Researcher: A phenylalanine juts from a helix of our target, a bacterial 4Fe-4S ferredoxin-type domain-containing protein, and several nanobody side chains gather around it.

The target: MNSPADKVTIEKKRCKGCELCVIFCPRKRISMSAGLNAYGVRYAVFTDETGEAACNSCGFCYLVCPEVAIEIRK

The starting nanobody, numbered sequentially: QVQLQESGGGLVQPGGSLRLSCAASGSTYKPLIMGWYRQDPGKGRELVALINIYGRTLYAGSVKGRFTISRDNAKNTVYLEMSSLKPEDTAVYYCNAYLARPSGRLEEFWGQGTQVTVSS

This is the structural model for those sequences.
Amino acid sequence: MNSPADKVTIEKKRCKGCELCVIFCPRKRISMSAGLNAYGVRYAVFTDETGEAACNSCGFCYLVCPEVAIEIRK
Amino acid sequence: QVQLQESGGGLVQPGGSLRLSCAASGSTYKPLIMGWYRQDPGKGRELVALINIYGRTLYAGSVKGRFTISRDNAKNTVYLEMSSLKPEDTAVYYCNAYLARPSGRLEEFWGQGTQVTVSS
């Protein structure tokens, strides 16, 4: 589940499990869930870090998502 | 071997406009993301604008409202319309493209750069 402070929010109900956001995240801050959403697929989950591993707000995940399930906090 | 060919840079006065173009060739796969970065001497490259294959865009805050990115998928070409140019927009502008191969591997490509100079 996303928190209000997360740089990246992912709407699990829209996600169809394509994994493009995982592939395109240069800091590897997005992974696939253990559980399934209502479509029966694993959905993308954002987890931030600190320092050099932190999300750099590049926006690639937003750009690649065909379901428009990802937003970048400004 | 994907090759990126930029064009359209040059010298303009403050308040002027330029249009940059970048054509991608050498692959049967269309780039999922294309766009532009810029670099001042002695500094790292900074994002200017990106556009995905479906037309969704992302802009740096410093250029939002002044620059417009667009893309012609039939030609694998990305364009940057720059208006209301300021001296701080002076930089080498690099075309950038990303391909996601069927294997899931991400391939990143860069052009050679085109100089944009904004000076009175």
């Amino acid at each position: 589940m996303n928190s209000p402070a997360d740089k990246v929010t992912i709407e699990k109900k829209r996600c169809k499990g394509c994994e493009l956001c995982v592939i395109f995240c240069p800091r590897k801050r997005i992974s696939m869930s253990a559980g399934l959403n209502a479509y029966g697929v694993r959905y993308a989950v954002f987890t931030d870090e600190t320092g050099e591993a932190a999300c750099n707000s590049c926006g690639f995940c937003y750009l690649v998502c065909p379901e428009v399930a990802i937003e970048i906090r400004k | 071997q994907v090759q990126l060919q930029e064009s359209g840079g040059g010298l303009v006065q403050p308040g002027g406009s330029l249009r940059l173009s970048c054509a991608a060739s050498g692959s049967t796969y269309k780039p999922l993301i294309m766009g532009w970065y810029r670099q001042d001497p002695g500094k790292g490259r900074e994002l200017v604008a990106l556009i995905n294959i479906y037309g969704r865009t992302l802009y740096a805050g410093s250029v939002k409202g002044r620059f417009t990115i667009s893309r012609d998928n039939a030609k694998n070409t990305v364009y940057l319309e720059m208006s209301s140019l300021k001296p701080e927009d002076t930089a080498v502008y690099y075309c950038n493209a990303y391909l996601a191969r069927p294997s899931g591997r991400l391939e990143e490509f860069w052009g050679q750069g085109t100089q944009v100079t904004v000076s009175s």

Modeller: That is the target's Phe24, which forms a hydrophobic patch with Phe60, Leu63 and Val64. All structures and binding outcomes here are computed, not measured. Each round changes the parent, our best binder so far.

Researcher: First, Asn52Phe+Tyr98Arg. In CDR2, Asn52 touches target Leu63 and hydrogen-bonds to its backbone; in CDR3, Tyr98 rests on Phe60. Stronger or weaker binding?

Modeller: Predicted to be weaker, so the parent stays. No reliable pose emerges. Phenylalanine cannot make that hydrogen bond, and arginine brings charge to a greasy surface; either could be responsible.

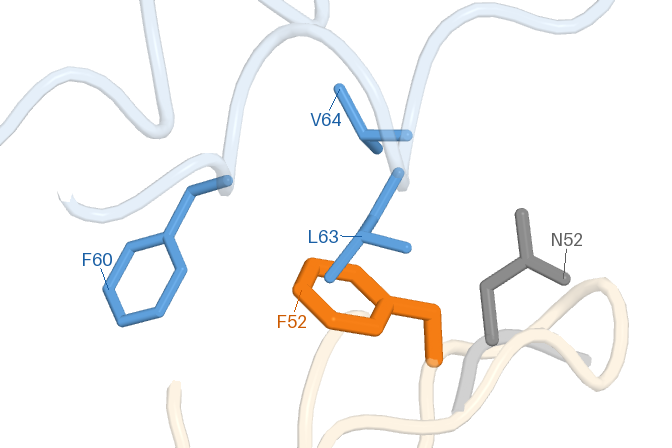
Asn52Phe near target Phe60, Leu63 and Val64, with the old side chain gray, the new orange and target residues blue. Throughout, dashed lines are the polar contacts of just the one model drawn; the text goes by what most predictions agree on, which may be fewer bonds.

Researcher: Ala100 in CDR3 sits against target Phe24. Verdict on Ala100Leu?

Modeller: Predicted to be beneficial, making this the new parent. Leucine only grazes target Leu20 and Ile23. More hydrophobic bulk may suit that helix, though such light contacts hardly explain the gain.

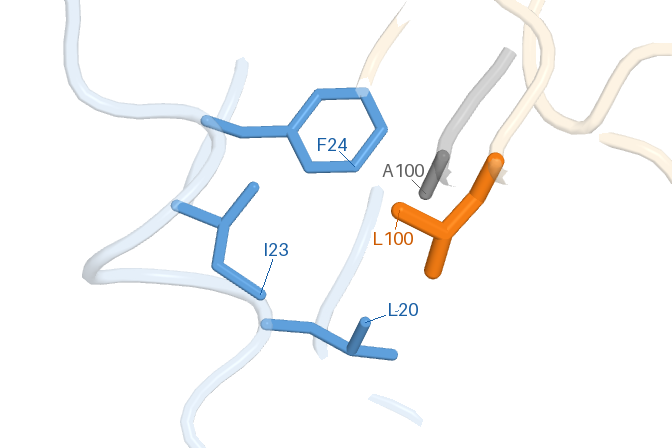
Ala100Leu beside target Leu20, Ile23 and Phe24.

Researcher: Ile33 in CDR1 contacts target Phe24 and Leu63. Should Ile33Leu go into affinity maturation?

Modeller: Optional; predicted binding seems unaffected, and we keep isoleucine. Leucine also reaches Phe60 and Val64, but either aliphatic shape apparently serves this patch.

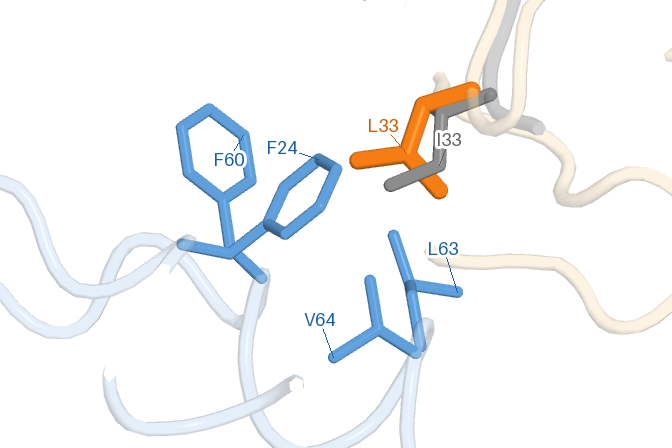
Ile33Leu among target Phe24, Phe60, Leu63 and Val64.

Researcher: Leu50 in CDR2 lies against target Phe60 and Leu63. Is binding preserved with Leu50Asp?

Modeller: Essentially preserved in the prediction, and the parent stands. Aspartate retains only Leu63, which the binder's Asn52 now also packs against. Tolerating a charge suggests that position 50 contributes little.

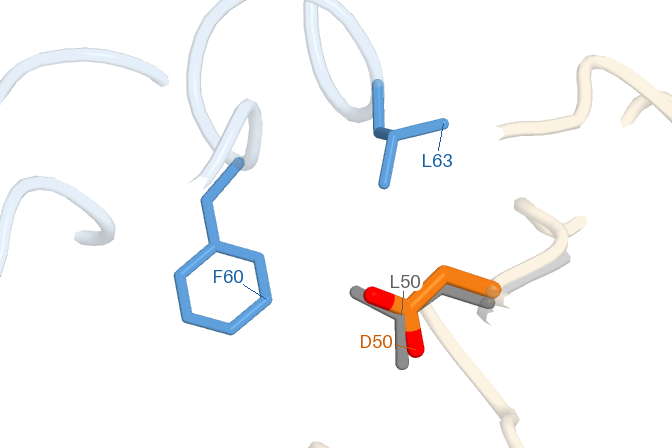
Leu50Asp beside target Phe60 and Leu63.

Researcher: I'm thinking about Leu50Phe+Leu106Val. Leu50 has those same two partners, and Leu106 in CDR3 touches target Phe24. Worth it?

Modeller: Not for binding; no change is expected, so neither is kept. The binder's Phe50 touches only Phe60, while Val106 meets target Ile23 and Phe24. One hydrophobic contact may simply replace another.

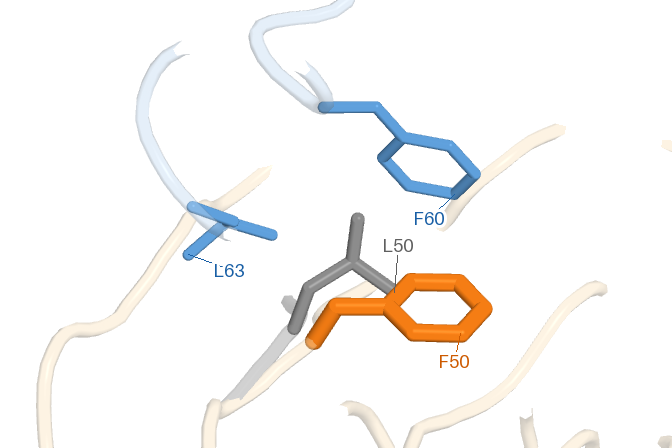
Leu50Phe beside target Phe60 and Leu63.

Researcher: Arg56 in CDR2 hydrogen-bonds to target Tyr62, including its backbone, and packs against Tyr62 and Val68. Leu106 still touches Phe24. Tell me if Arg56Phe+Leu106Thr compromises binding.

Modeller: Yes, severely by prediction, so both are dropped. The model finds no dependable pose. Phenylalanine cannot supply arginine's hydrogen bonds and threonine is more polar than leucine, but their effects cannot be separated.

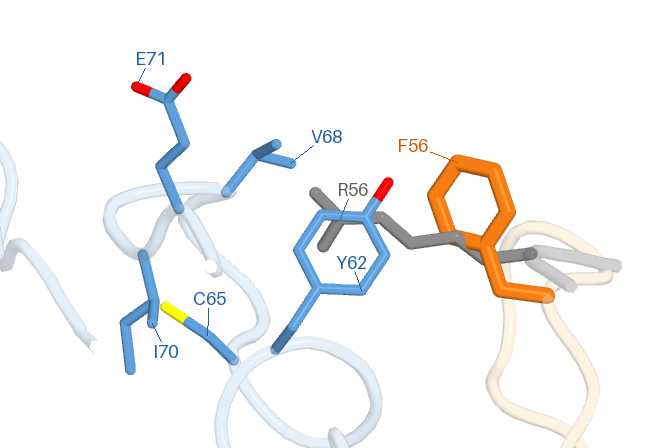
Arg56Phe near target Tyr62, Cys65, Val68, Ile70 and Glu71.

Researcher: Leu100 brushes target Leu20 and Ile23. Does Leu100Arg strengthen or weaken binding?

Modeller: It is predicted to weaken it, and leucine stays. The binding pose becomes uncertain. With leucine preferred to both alanine and arginine, this spot probably favors bulk without charge.

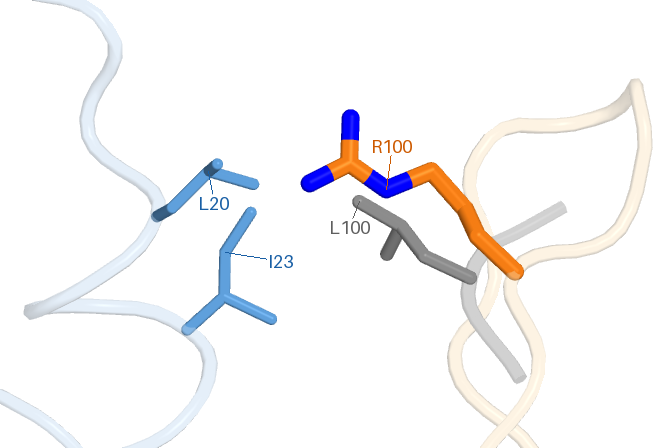
Leu100Arg laid onto the parent's pose, near target Leu20 and Ile23.

Researcher: Leu58 in CDR2 contacts target Gly59 and Leu63, while Gly104 in CDR3 skims Ile23. Verdict on Leu58Tyr+Gly104Asn?

Modeller: Beneficial in the prediction; both enter the parent. Tyr58 hydrogen-bonds to the backbone of target Ser57 and spreads across Cys58, Gly59, Tyr62, Leu63, Ile72 and Lys74. Asn104 settles against Ile23. Elsewhere, the binder's Asn52 gains packing on Leu63 and Leu100 on Phe24, while Tyr98 loses Phe24. Tyrosine's broad footprint is a plausible cause, though the changes come together.

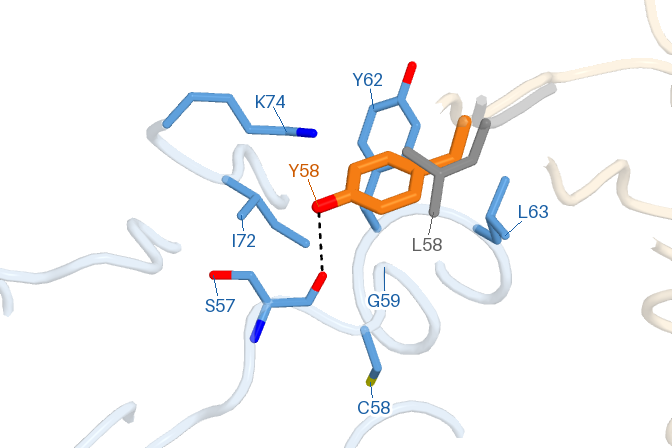
Leu58Tyr amid target Ser57, Cys58, Gly59, Tyr62, Leu63, Ile72 and Lys74.

Researcher: Tyr58 now holds that footprint, and Tyr98 touches target Phe60. Should we take up Tyr58Arg+Tyr98Gln?

Modeller: No; the pair seems to undermine predicted binding. Arg58 hydrogen-bonds to the backbones of target Ser57 and Cys58 but loses Tyr62, Leu63 and Lys74. Gln98 touches Phe24 and Phe60. The binder's Leu106 gains Ile23, and Leu32 loses Val64. An extra hydrogen bond may not repay the lost ring packing, though glutamine could also cost something.

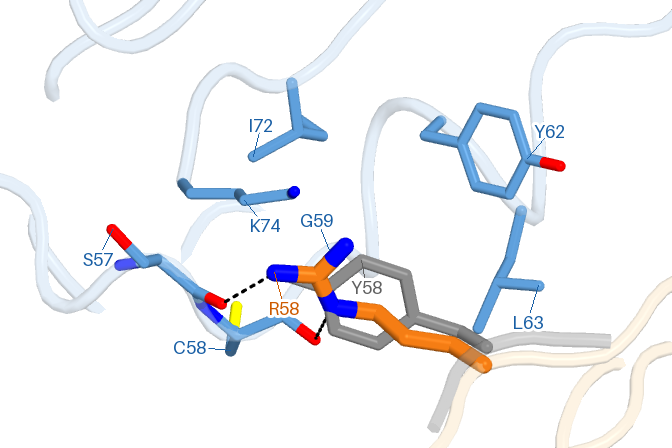
Tyr58Arg amid target Ser57, Cys58, Gly59, Tyr62, Leu63, Ile72 and Lys74.

Researcher: Thr57 in CDR2 lightly touches target Tyr62 and Leu63, next to Tyr58 with its broad packing and bond to Ser57. Is binding preserved with Thr57Val+Tyr58Phe?

Modeller: No, predicted binding is greatly reduced, and the parent holds. Val57 touches as lightly as threonine. Phe58 keeps most of the packing but loses the hydrogen bond and target Lys74, and the binder's Arg56 slips off Leu63. Tyrosine's hydroxyl probably matters, although valine might also disturb CDR2.

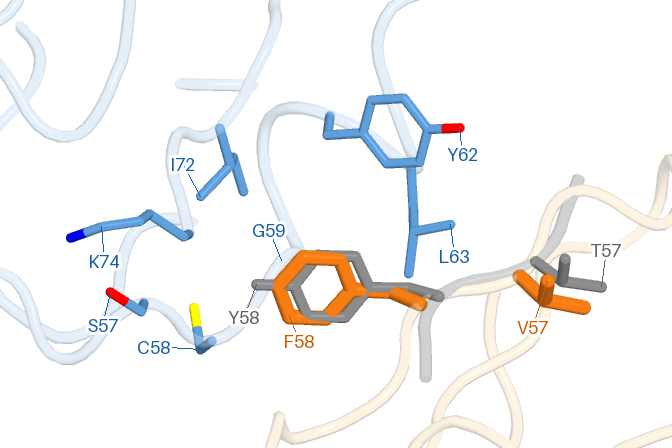
Tyr58Phe and Thr57Val near target Ser57, Cys58, Gly59, Tyr62, Leu63, Ile72 and Lys74.

Researcher: What about Tyr98Pro, replacing the ring that rests on target Phe60? Worth it?

Modeller: Probably, yes. A gain is predicted, and it joins the parent. Pro98 contacts both Phe24 and Phe60, although the binder's Leu32 and Ile33 lose Val64. Glutamine reached both too, so proline's compact, nonpolar ring or its stiffening of CDR3 may be what helps.

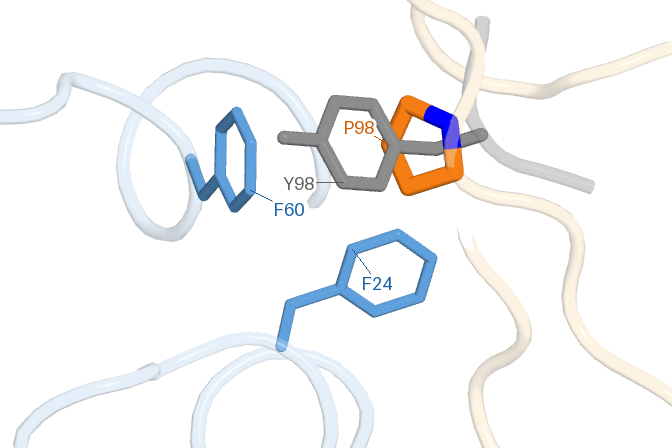
Tyr98Pro beside target Phe24 and Phe60.

Researcher: Tyr58 still bonds to target Ser57 and packs widely around it; Leu106 touches Phe24. Tell me if Tyr58Leu+Leu106Ile compromises binding.

Modeller: Yes, predicted binding is compromised, so we keep the parent. Leu58 reaches only target Tyr62 and Leu63, with no hydrogen bond. Ile106 adds Ile23, while Pro98 loses Phe24. The shrunken footprint at 58 is the likelier cause.

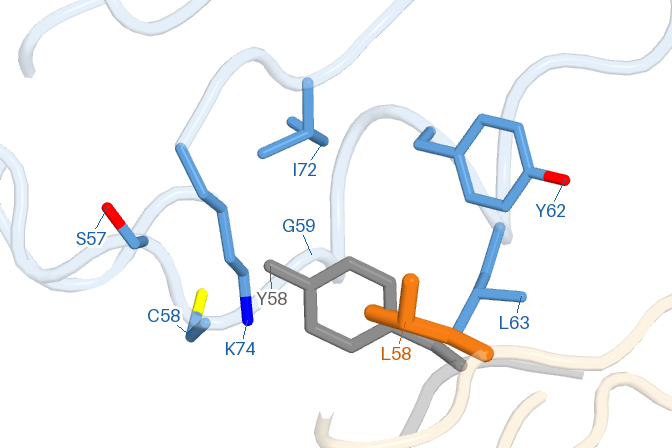
Tyr58Leu near target Ser57, Cys58, Gly59, Tyr62, Leu63, Ile72 and Lys74.

Researcher: Leu99 and Arg101 in CDR3 have no lasting contact with the target. Does Leu99Ile+Arg101Tyr strengthen or weaken binding?

Modeller: It is predicted to strengthen it, and both are carried forward. Neither new residue makes steady contact either, though Leu106 gains target Ile23. The loop's shape may shift, but the contacts offer little explanation.

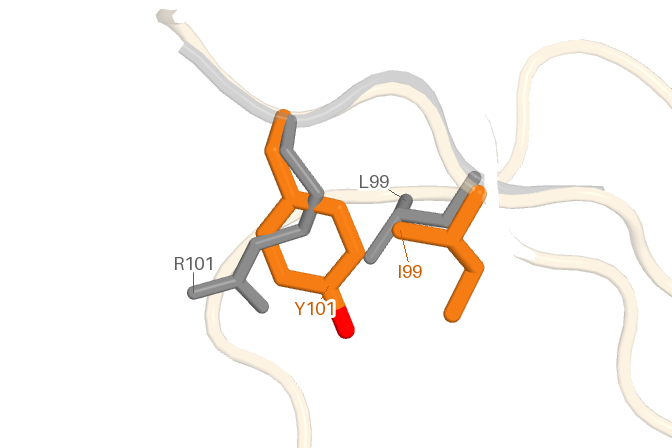
Leu99Ile and Arg101Tyr, with no target residue close enough to draw.

Researcher: Ile51 in CDR2 grazes target Leu63. Arg56 bonds to Tyr62's backbone and packs against Tyr62, Leu63 and Val68. Verdict on Ile51Lys+Arg56Gln?

Modeller: Strongly detrimental in the prediction; neither is kept. Lys51 has no steady target contact, and Gln56 merely touches Tyr62, without the hydrogen bond. Glutamine may be too short, and lysine could disrupt a position that usually faces the nanobody's core.

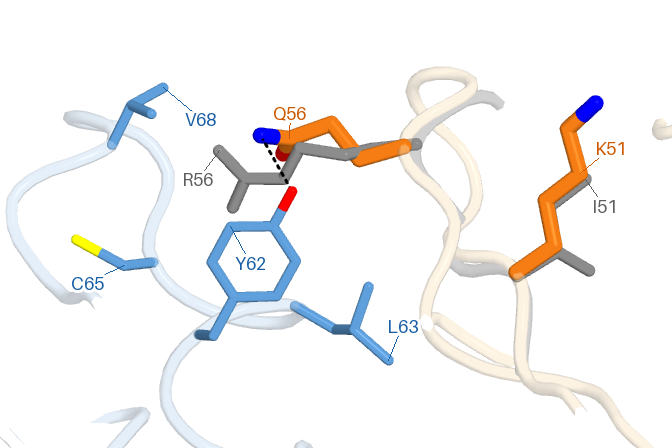
Arg56Gln and Ile51Lys near target Tyr62, Leu63, Cys65 and Val68.

Researcher: Arg56 retains those contacts, and Leu106 lies on target Ile23 and Phe24. Should Arg56Trp+Leu106Phe go forward?

Modeller: No; predicted binding seems to fall sharply. No trustworthy pose is found. Either ring might crowd the interface. Every replacement of Arg56 so far fares badly, which suggests arginine matters, though each comes with a second change.

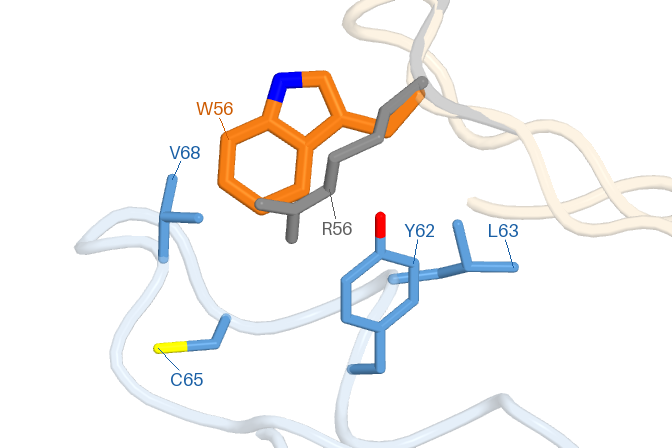
Arg56Trp laid onto the parent's pose, near target Tyr62, Leu63, Cys65 and Val68.

Researcher: Ile33 contacts target Phe24, Phe60 and Leu63, and Asn104 contacts Ile23. Is binding preserved with Ile33Pro+Asn104Gly?

Modeller: No, it is predicted to drop steeply, and the parent remains. The model cannot place this variant confidently. Earlier parents tolerate Gly104, so proline is the stronger suspect: it could distort the backbone and give up central hydrophobic packing.

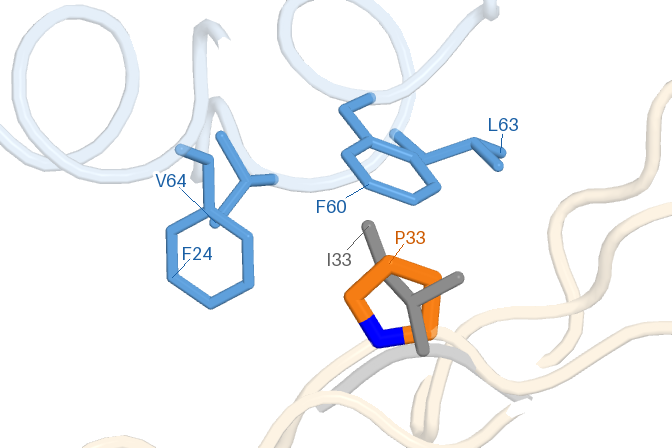
Ile33Pro laid onto the parent's pose, near target Phe24, Phe60, Leu63 and Val64.

Researcher: Which design is best overall?

Modeller: The one carrying Leu58Tyr+Tyr98Pro+Leu99Ile+Ala100Leu+Arg101Tyr+Gly104Asn. It is predicted to bind far better than the starting nanobody, with a confidently modelled interface.

Its sequence: QVQLQESGGGLVQPGGSLRLSCAASGSTYKPLIMGWYRQDPGKGRELVALINIYGRTYYAGSVKGRFTISRDNAKNTVYLEMSSLKPEDTAVYYCNAPILYPSNRLEEFWGQGTQVTVSS

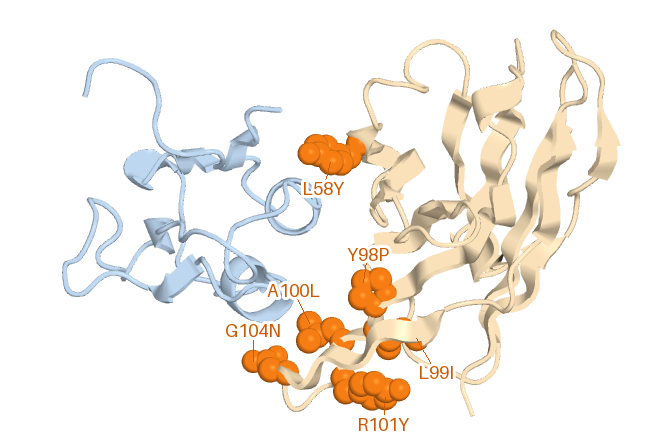
The whole final complex, with the target pale blue, the binder pale orange and side chains that differ from the start as orange spheres.

Researcher: What does this target want from a binder?

Modeller: The predictions favor nonpolar cover over the target's Ile23, Phe24, Phe60 and Leu63. The binder supplies it through Leu32, isoleucine or leucine at 33, compact Pro98, Leu100 and an aliphatic residue at 106, with Asn104 touching Ile23. Position 50 is permissive, and the noncontacting pair at 99 and 101 can still matter.

They also favor CDR2 side chains that both pack and hydrogen-bond to the target's backbone: Asn52 to Leu63, Arg56 to Tyr62 and Tyr58 to Ser57. The binder's Tyr59 adds a backbone hydrogen bond to target Lys74.

They disfavor arginine at 100 and, on the less certain evidence of paired changes, proline at 33 or any of the tested replacements for Asn52, Arg56 and Tyr58.